Side-chain substitutions in a minibinder designed against carbon monoxide dehydrogenase subunit G

Target, carbon monoxide dehydrogenase subunit G: MELEGSRTIAADRQTVWAKLNDPETLKACISGCQELTGSPEEGFEATVVQKVGPVKATFKGQVRLENLNPPESYTLVGEGKGGVAGFAKGSADVKLTEVPEGTQLDYKVDAQVGGKLAQLGNRIVGGFARKMADQFFESFKDQVEGAPAA

Starting minibinder: GEYYEEYLFALFLLYDAAAEQGDKEAAERFERLAEEFQKRAGKLSEEEEEEFWKEIEEAFEDFL

Folding the sequences together gives this model.
Amino acid sequence: MELEGSRTIAADRQTVWAKLNDPETLKACISGCQELTGSPEEGFEATVVQKVGPVKATFKGQVRLENLNPPESYTLVGEGKGGVAGFAKGSADVKLTEVPEGTQLDYKVDAQVGGKLAQLGNRIVGGFARKMADQFFESFKDQVEGAPAA
Amino acid sequence: GEYYEEYLFALFLLYDAAAEQGDKEAAERFERLAEEFQKRAGKLSEEEEEEFWKEIEEAFEDFL
Repeated sequence: MELEGSRTIAADRQTVWAKLNDPETLKACISGCQELTGSPEEGFEATVVQKVGPVKATFKGQVRLENLNPPESYTLVGEGKGGVAGFAKGSADVKLTEVPEGTQLDYKVDAQVGGKLAQLGNRIVGGFARKMADQFFESFKDQVEGAPAA
Repeated sequence: GEYYEEYLFALFLLYDAAAEQGDKEAAERFERLAEEFQKRAGKLSEEEEEEFWKEIEEAFEDFL
């Protein structure tokens, strides 16, 4: 499933690029992320908690940065680990363009699922992927434009 | 086991979609299924787990 969007961020491209590669910024932008360890060069391991009412659902995954073209573009690649290994995968191509207002961030997300998750259909999976992408990049914009995260 | 995370993720996706649509009845149904699954996880045979997936499937077919 594919989706795309755009944000204009009131910061220069070099600043936006630095934040896109900053583990603390990435952790803050991933909804439910409890832990993000590793480095841009080696990749990250993420622990994410989501809730269904009172039930906590904990998921582990890997996040890698690929196709780095500083300060213009890269690809974020995420995959499930453990019990979701091999059936939950996503990627986001991110491009930064200098504009008068600061930096235009364009993204294209591809989400893929297998196993039982595929039975839910593209509307359910695609809807969540869009929500996650929207939340990530809106949070990212806020992180870059706001006061430095504490 | 391994499918515990898969089933909970499926229920989370369904719960989230129901909440986004304002369908409180569907959201509560998926919540109850998640609570039930959490209580029984690790105690189900493969056949019982497939039967539980059928309950989930019936729930989302009604929702979809």

All structures and binding effects described here, however plausible, were computed rather than measured.

The first variant, Phe12Trp+Tyr15Phe, altered the binder's first helix, where Phe12 lay against target Gln50, Val52 and Phe128, and Tyr15 against target Val52. Predicted affinity decreased sharply, and the starting design remained the parent. The complex could no longer be modelled reliably. The larger indole may have crowded position 12, although this variant could not separate that effect from the loss of the tyrosine hydroxyl.

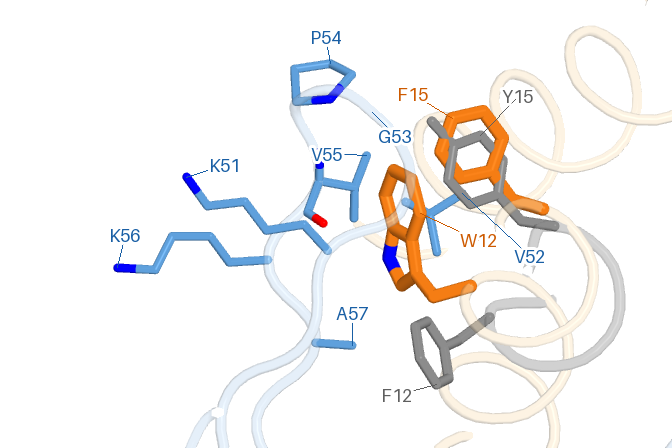
Phe12Trp+Tyr15Phe overlaid on the parent's pose near target Lys51 to Ala57, with old side chains in gray, new ones in orange and target residues in blue. These views use one predicted model apiece and draw its polar contacts as dashes; the description keeps to bonds found in a majority of the models.

Ala10Ser changed a first-helix residue that only grazed target Leu117 and Leu120. Computed binding was essentially unchanged, and the substitution was not kept. Serine rested against Leu120, but a small polar group probably had little to offer a leucine.

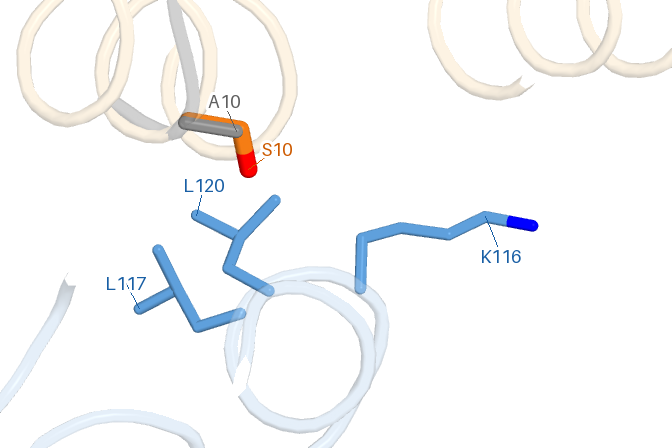
Ala10Ser with target Lys116, Leu117 and Leu120.

Ala34Asp placed a charge in the second helix, where alanine had contacted the target's strand residues Val52 and Val55. The variant ranked level with the parent and was set aside. Aspartate retained only Val55. Binder Phe12 gained target Lys51, Val55 and Lys56, while binder Leu8, Glu31 and Glu35 each lost contact area, suggesting a rearrangement without net benefit.

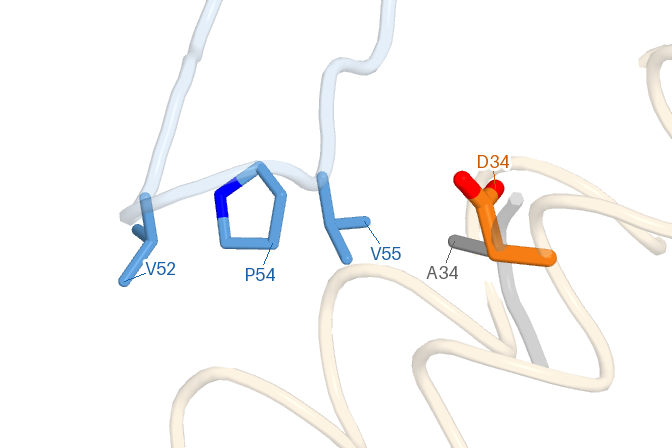
Ala34Asp with target Val52, Pro54 and Val55.

In Glu31Ala+Glu57Met, the second-helix Glu31 had lain across target Val52, Gly53 and Pro54, while the third-helix Glu57 had scarcely reached target Gln119. The pair outperformed the parent in silico and replaced it. Ala31 largely withdrew from the target, binder Tyr15 gained target Gly53, and Met57 settled against Gln119. Removing a carboxylate from a nonpolar turn could have helped, as could adding a flexible hydrophobic side chain beside the target helix.

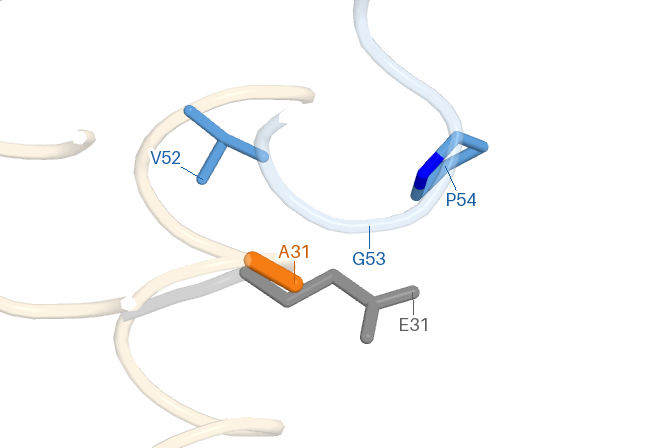
Glu31Ala with target Val52, Gly53 and Pro54.

Glu6Val+Glu20Asp changed both ends of the first helix. Glu6 had contacted target Phe87 and Lys116, hydrogen bonding to the latter's backbone, and Glu20 had leaned on target Lys131 and formed a salt bridge with it. Computed binding went up, making this the new parent. Val6 gave up the old contacts for target Ala85, Gly86 and Leu117, and Asp20 kept the salt bridge. Binder Tyr3 also reached target Ala85, though binder Glu5 and Gln38 lost target Gly83 and Val55, respectively. Valine plausibly suited this nonpolar patch, but its contribution was not isolated.

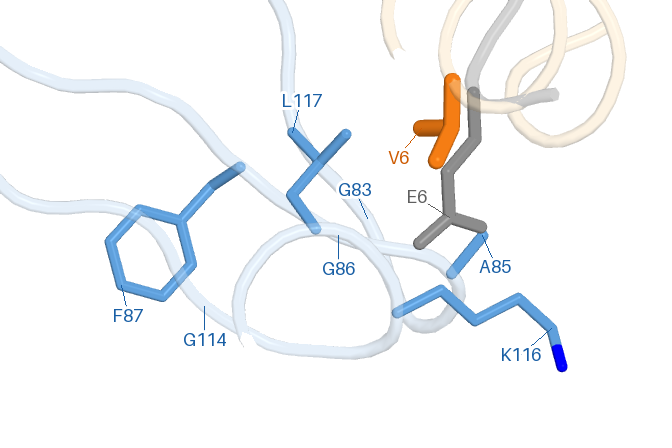
Glu6Val with target Ala85, Gly86, Phe87, Lys116 and Leu117.

Tyr7Ser+Asp20Leu replaced the first-helix ring lying against target Lys116 and the aspartate paired with target Lys131. The variant ranked lower and was discarded. Ser7 made no lasting contact, and Leu20 hardly met Lys131. Binder Tyr3 and Asp16 moved against these respective lysines, apparently without making up for the missing ring, the missing charge or both.

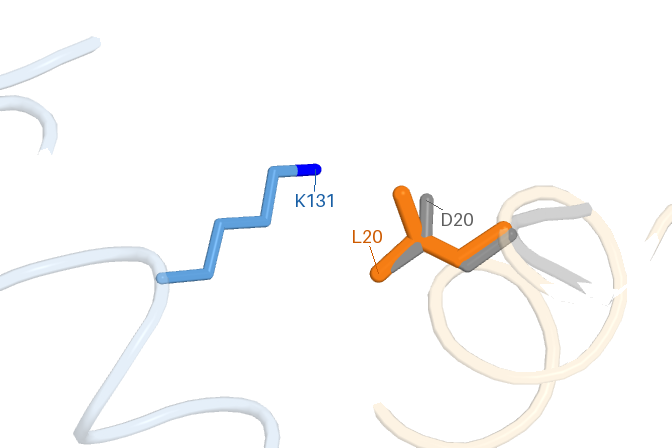
Asp20Leu with target Lys131.

Leu64Gln altered the binder's C-terminal residue, which in the parent only brushed target Arg123. Predicted affinity increased, and the variant became the parent. Glutamine was equally marginal to Arg123, so the contacts did not explain the gain. A polar residue may simply have suited an exposed chain end.

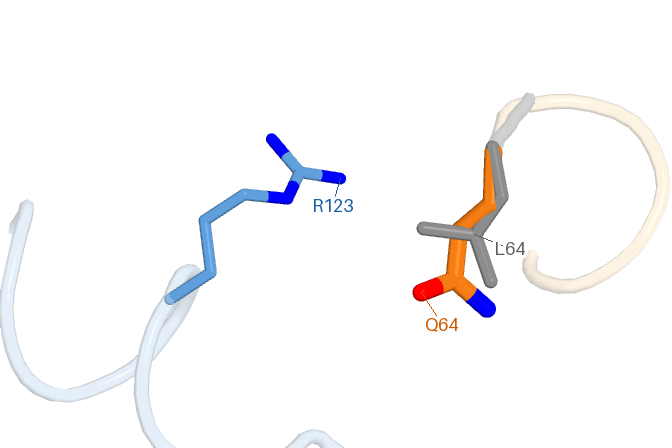
Leu64Gln with target Arg123.

Leu13Met+Glu48Asp combined a first-helix position resting on target Leu120 and Phe128 with a third-helix position away from the interface. Computed binding held steady, and the parent was retained. Met13 kept only Phe128, and Asp48 stayed clear of the target. Binder Leu8 gained target Phe59 and binder Gln38 hydrogen bonded to the backbone of target Lys56, with no evident net benefit.

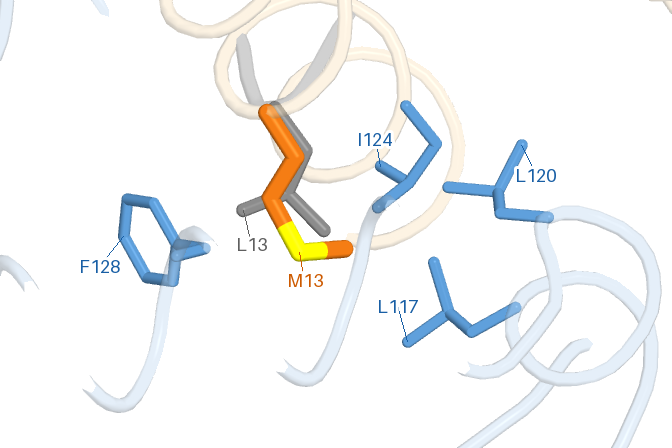
Leu13Met with target Leu117, Leu120, Ile124 and Phe128.

Leu13Met+Phe60Leu joined the same methionine to a change in the third helix, where Phe60 covered target Leu120 and Ile124. The variant performed like the parent in silico and was not adopted. Both new residues preserved their predecessors' contacts, and binder Ala10 drew closer to target Leu120. This hydrophobic face seemed to accept more than one side-chain shape.

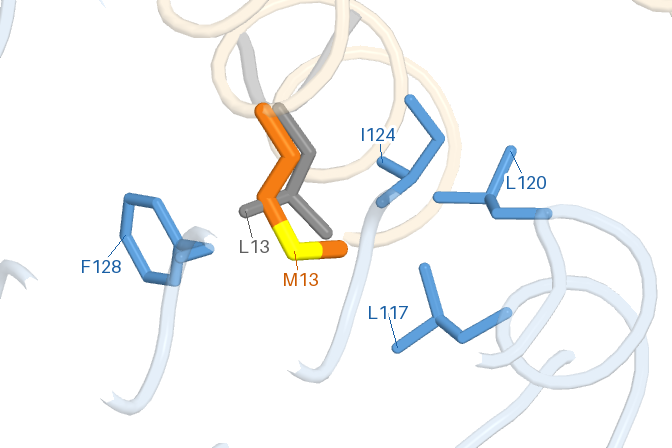
Leu13Met with target Leu117, Leu120, Ile124 and Phe128.

Ser45Thr+Phe60Leu changed a binder loop residue with no stable target contact, along with the ring on target Leu120 and Ile124. Predicted affinity barely moved, leaving the parent in place. Thr45 remained outside the interface, Leu60 held both partners, and binder Ala10 again met Leu120. An aliphatic side chain appeared sufficient at position 60.

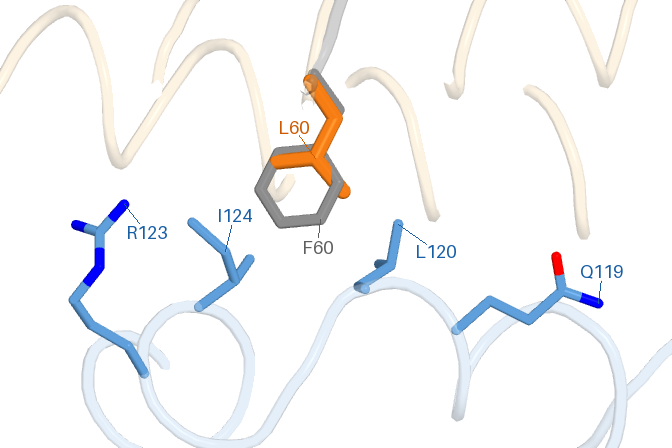
Phe60Leu with target Gln119, Leu120, Arg123 and Ile124.

Leu13Met+Ala41Arg altered the leucine on target Leu120 and Phe128 together with a binder loop alanine that had no regular partner. The rank stayed about the same, and neither substitution was kept. Met13 contacted only Phe128, and Arg41 did not engage the target, which probably left its charge with little influence.

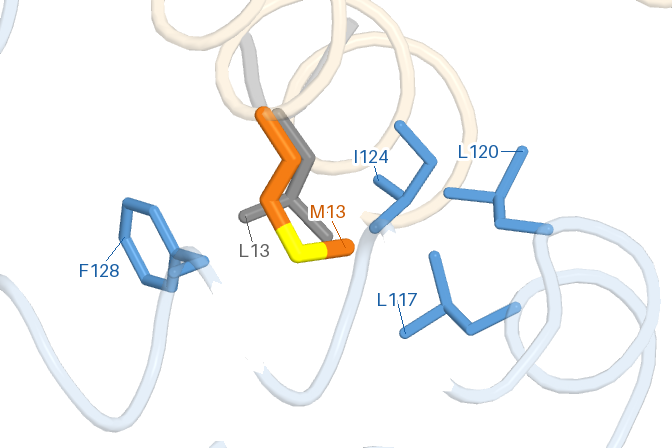
Leu13Met with target Leu117, Leu120, Ile124 and Phe128.

Asp16Glu+Trp53Gln involved both sides of the target's helical face. Asp16, in the binder's first helix, formed a salt bridge with target Lys131, while Trp53, in the third, lay against target Lys116 and Gln119 and hydrogen bonded to Gln119. Computed binding went down steeply, and the variant was rejected. Glu16 preserved its salt bridge, but Gln53 merely skimmed Lys116, and the bridge between binder Glu50 and Lys116 disappeared. Loss of the indole was the likelier cause, since its broad face may have held the lysine in position.

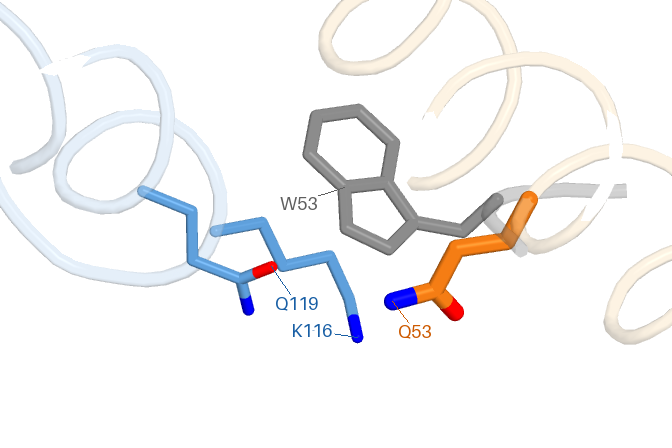
Trp53Gln with target Lys116 and Gln119.

Tyr15Arg+Gln64Leu replaced the tyrosine on target Val52 and Gly53 and restored leucine at the terminus near target Arg123. The variant badly underperformed in silico and was dropped. No dependable binding geometry emerged. Reverting position 64 presumably cost something, but earlier designs had been modelled in complex with Leu64, casting suspicion on a positive charge beside the nonpolar turn and target Lys51.

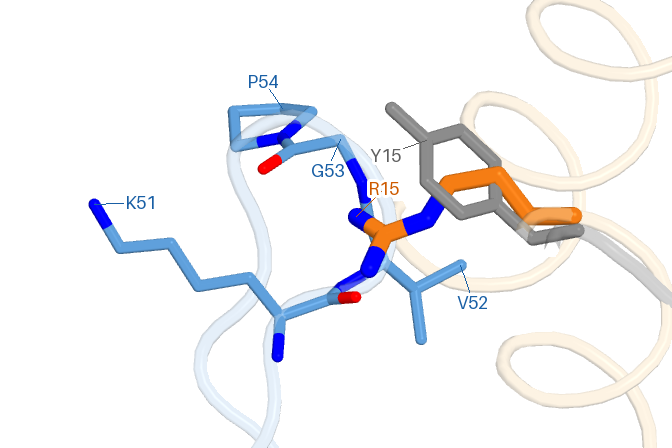
Tyr15Arg overlaid on the parent's pose near target Lys51, Val52, Gly53 and Pro54.

Tyr15Leu+Gln38Ser changed the same tyrosine and a second-helix glutamine at the fringe of target Val55 and Lys56. The pair was expected to hurt binding and was not retained. Leu15 kept Val52 but lost Gly53, while Ser38 met Val55 and binder Glu35 left it. Leucine may have covered the turn less well than a flat ring, though Ser38 could also have contributed.

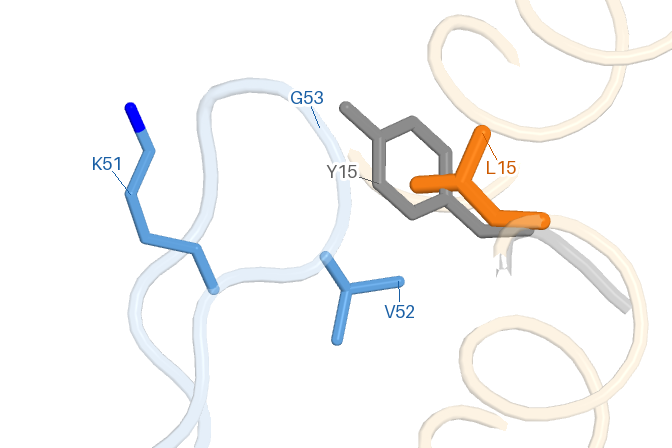
Tyr15Leu with target Lys51, Val52 and Gly53.

Tyr15Lys+Glu35Asn again replaced the ring on target Val52 and Gly53, together with a second-helix glutamate lying on target Pro54 and Val55. It ranked far lower, so the parent stood. Lys15 made only glancing contact with target Lys51, Val52 and Gly53. Asn35 kept Pro54 alone, and binder Ala34 lost Val55 as binder Gln38 gained it. Together with the arginine result, this suggested that position 15 tolerated positive charge poorly, although neither substitution was tested alone.

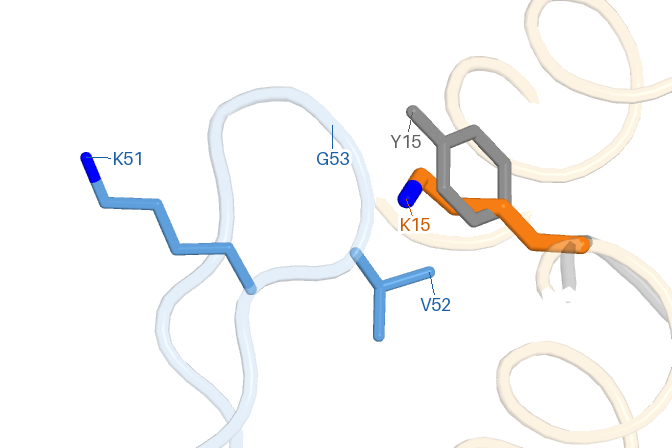
Tyr15Lys with target Lys51, Val52 and Gly53.

Glu5Pro+Phe12Ala altered two first-helix residues, Glu5 against target Phe59 and Phe12 among target Gln50, Val52 and Phe128. Predicted affinity decreased, and the pair was discarded. Pro5 contacted target Gly83 instead, and binder Leu13 gained target Ile124. Ala12 lost Phe128 and scarcely reached the other two residues. Removing the ring probably left a gap between the target's strand and helix, though proline may also have disturbed the binder's helix.

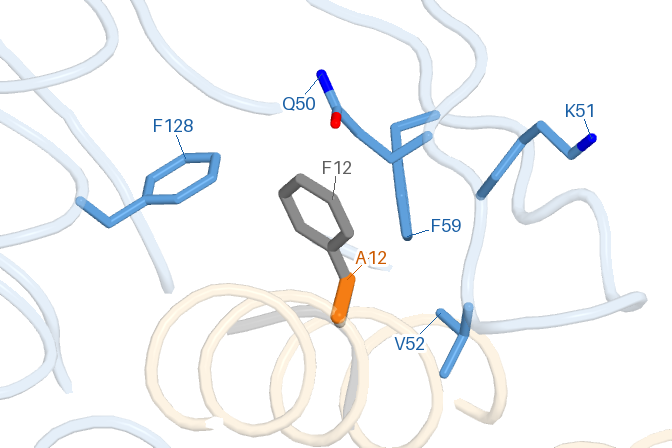
Phe12Ala with target Gln50, Val52, Phe59 and Phe128.

Phe60Leu was then made alone, replacing the ring over target Leu120 and Ile124. Computed binding showed no clear change, and phenylalanine was kept. Leu60 contacted only Leu120, which binder Ala10 also reached. The result supported the view that this site did not require an aromatic residue.

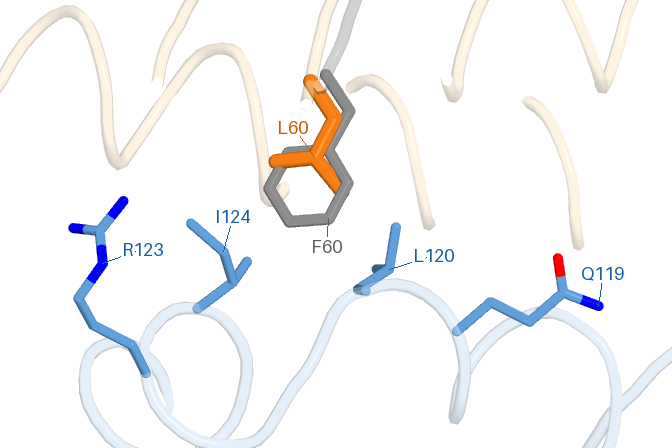
Phe60Leu with target Gln119, Leu120, Arg123 and Ile124.

Tyr15Phe+Phe60Leu added to that substitution the removal of the hydroxyl from the ring on target Val52 and Gly53. The variant ranked alongside the parent and did not replace it. Phe15 preserved both contacts, Leu60 and binder Ala10 met target Leu120, and binder Gln38 hydrogen bonded to the backbone of target Lys56. The hydroxyl thus seemed dispensable, which pointed to Phe12Trp as the problem in the first variant, albeit in a different parent.

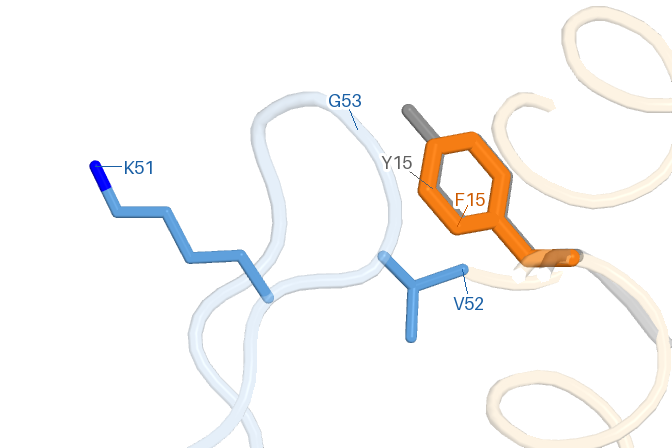
Tyr15Phe with target Lys51, Val52 and Gly53.

The best design was therefore the parent established by Leu64Gln, carrying Glu6Val+Glu20Asp+Glu31Ala+Glu57Met+Leu64Gln. It ranked far higher than the starting design, and its interface was predicted with confidence.

Final minibinder: GEYYEVYLFALFLLYDAAADQGDKEAAERFARLAEEFQKRAGKLSEEEEEEFWKEIMEAFEDFQ

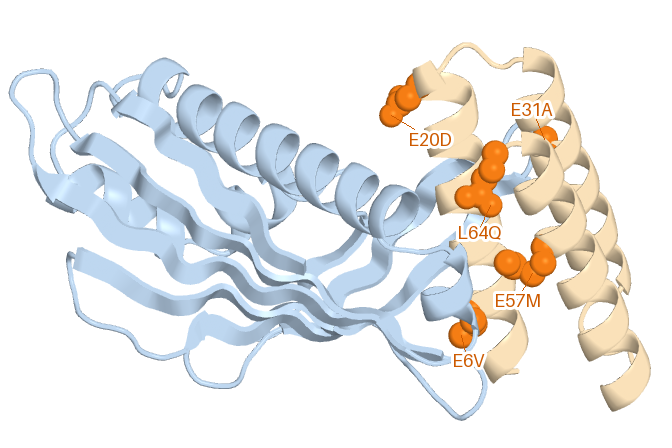
The final complex, with the target in pale blue, the binder in pale orange and side chains that differ from the start as orange spheres.

The predictions favored a hydrophobic first helix spanning the target's strands and helices. Binder position 12 appeared best served by phenylalanine, between target Val52 and Phe128, and position 15 by tyrosine or phenylalanine, over target Val52 and Gly53. Binder Val6 and Phe9 covered target Leu117, while positions 13, 14 and 60 covered target Leu120 and its neighbours, with methionine tolerated at 13 and leucine at 60. Around this core, the favored designs placed binder Tyr7, Glu50 and Trp53 at target Lys116, Met57 at target Gln119, and acidic residues 16 and 20 at target Lys131, with alanine at 31 and glutamine at the terminus.

The models argued against tryptophan or alanine at binder position 12, positive charge or leucine at 15, and loss of Trp53, and against removing Tyr7 and Asp20 together. Each of these warnings rested on paired substitutions, so the responsibility of any single residue remained an inference.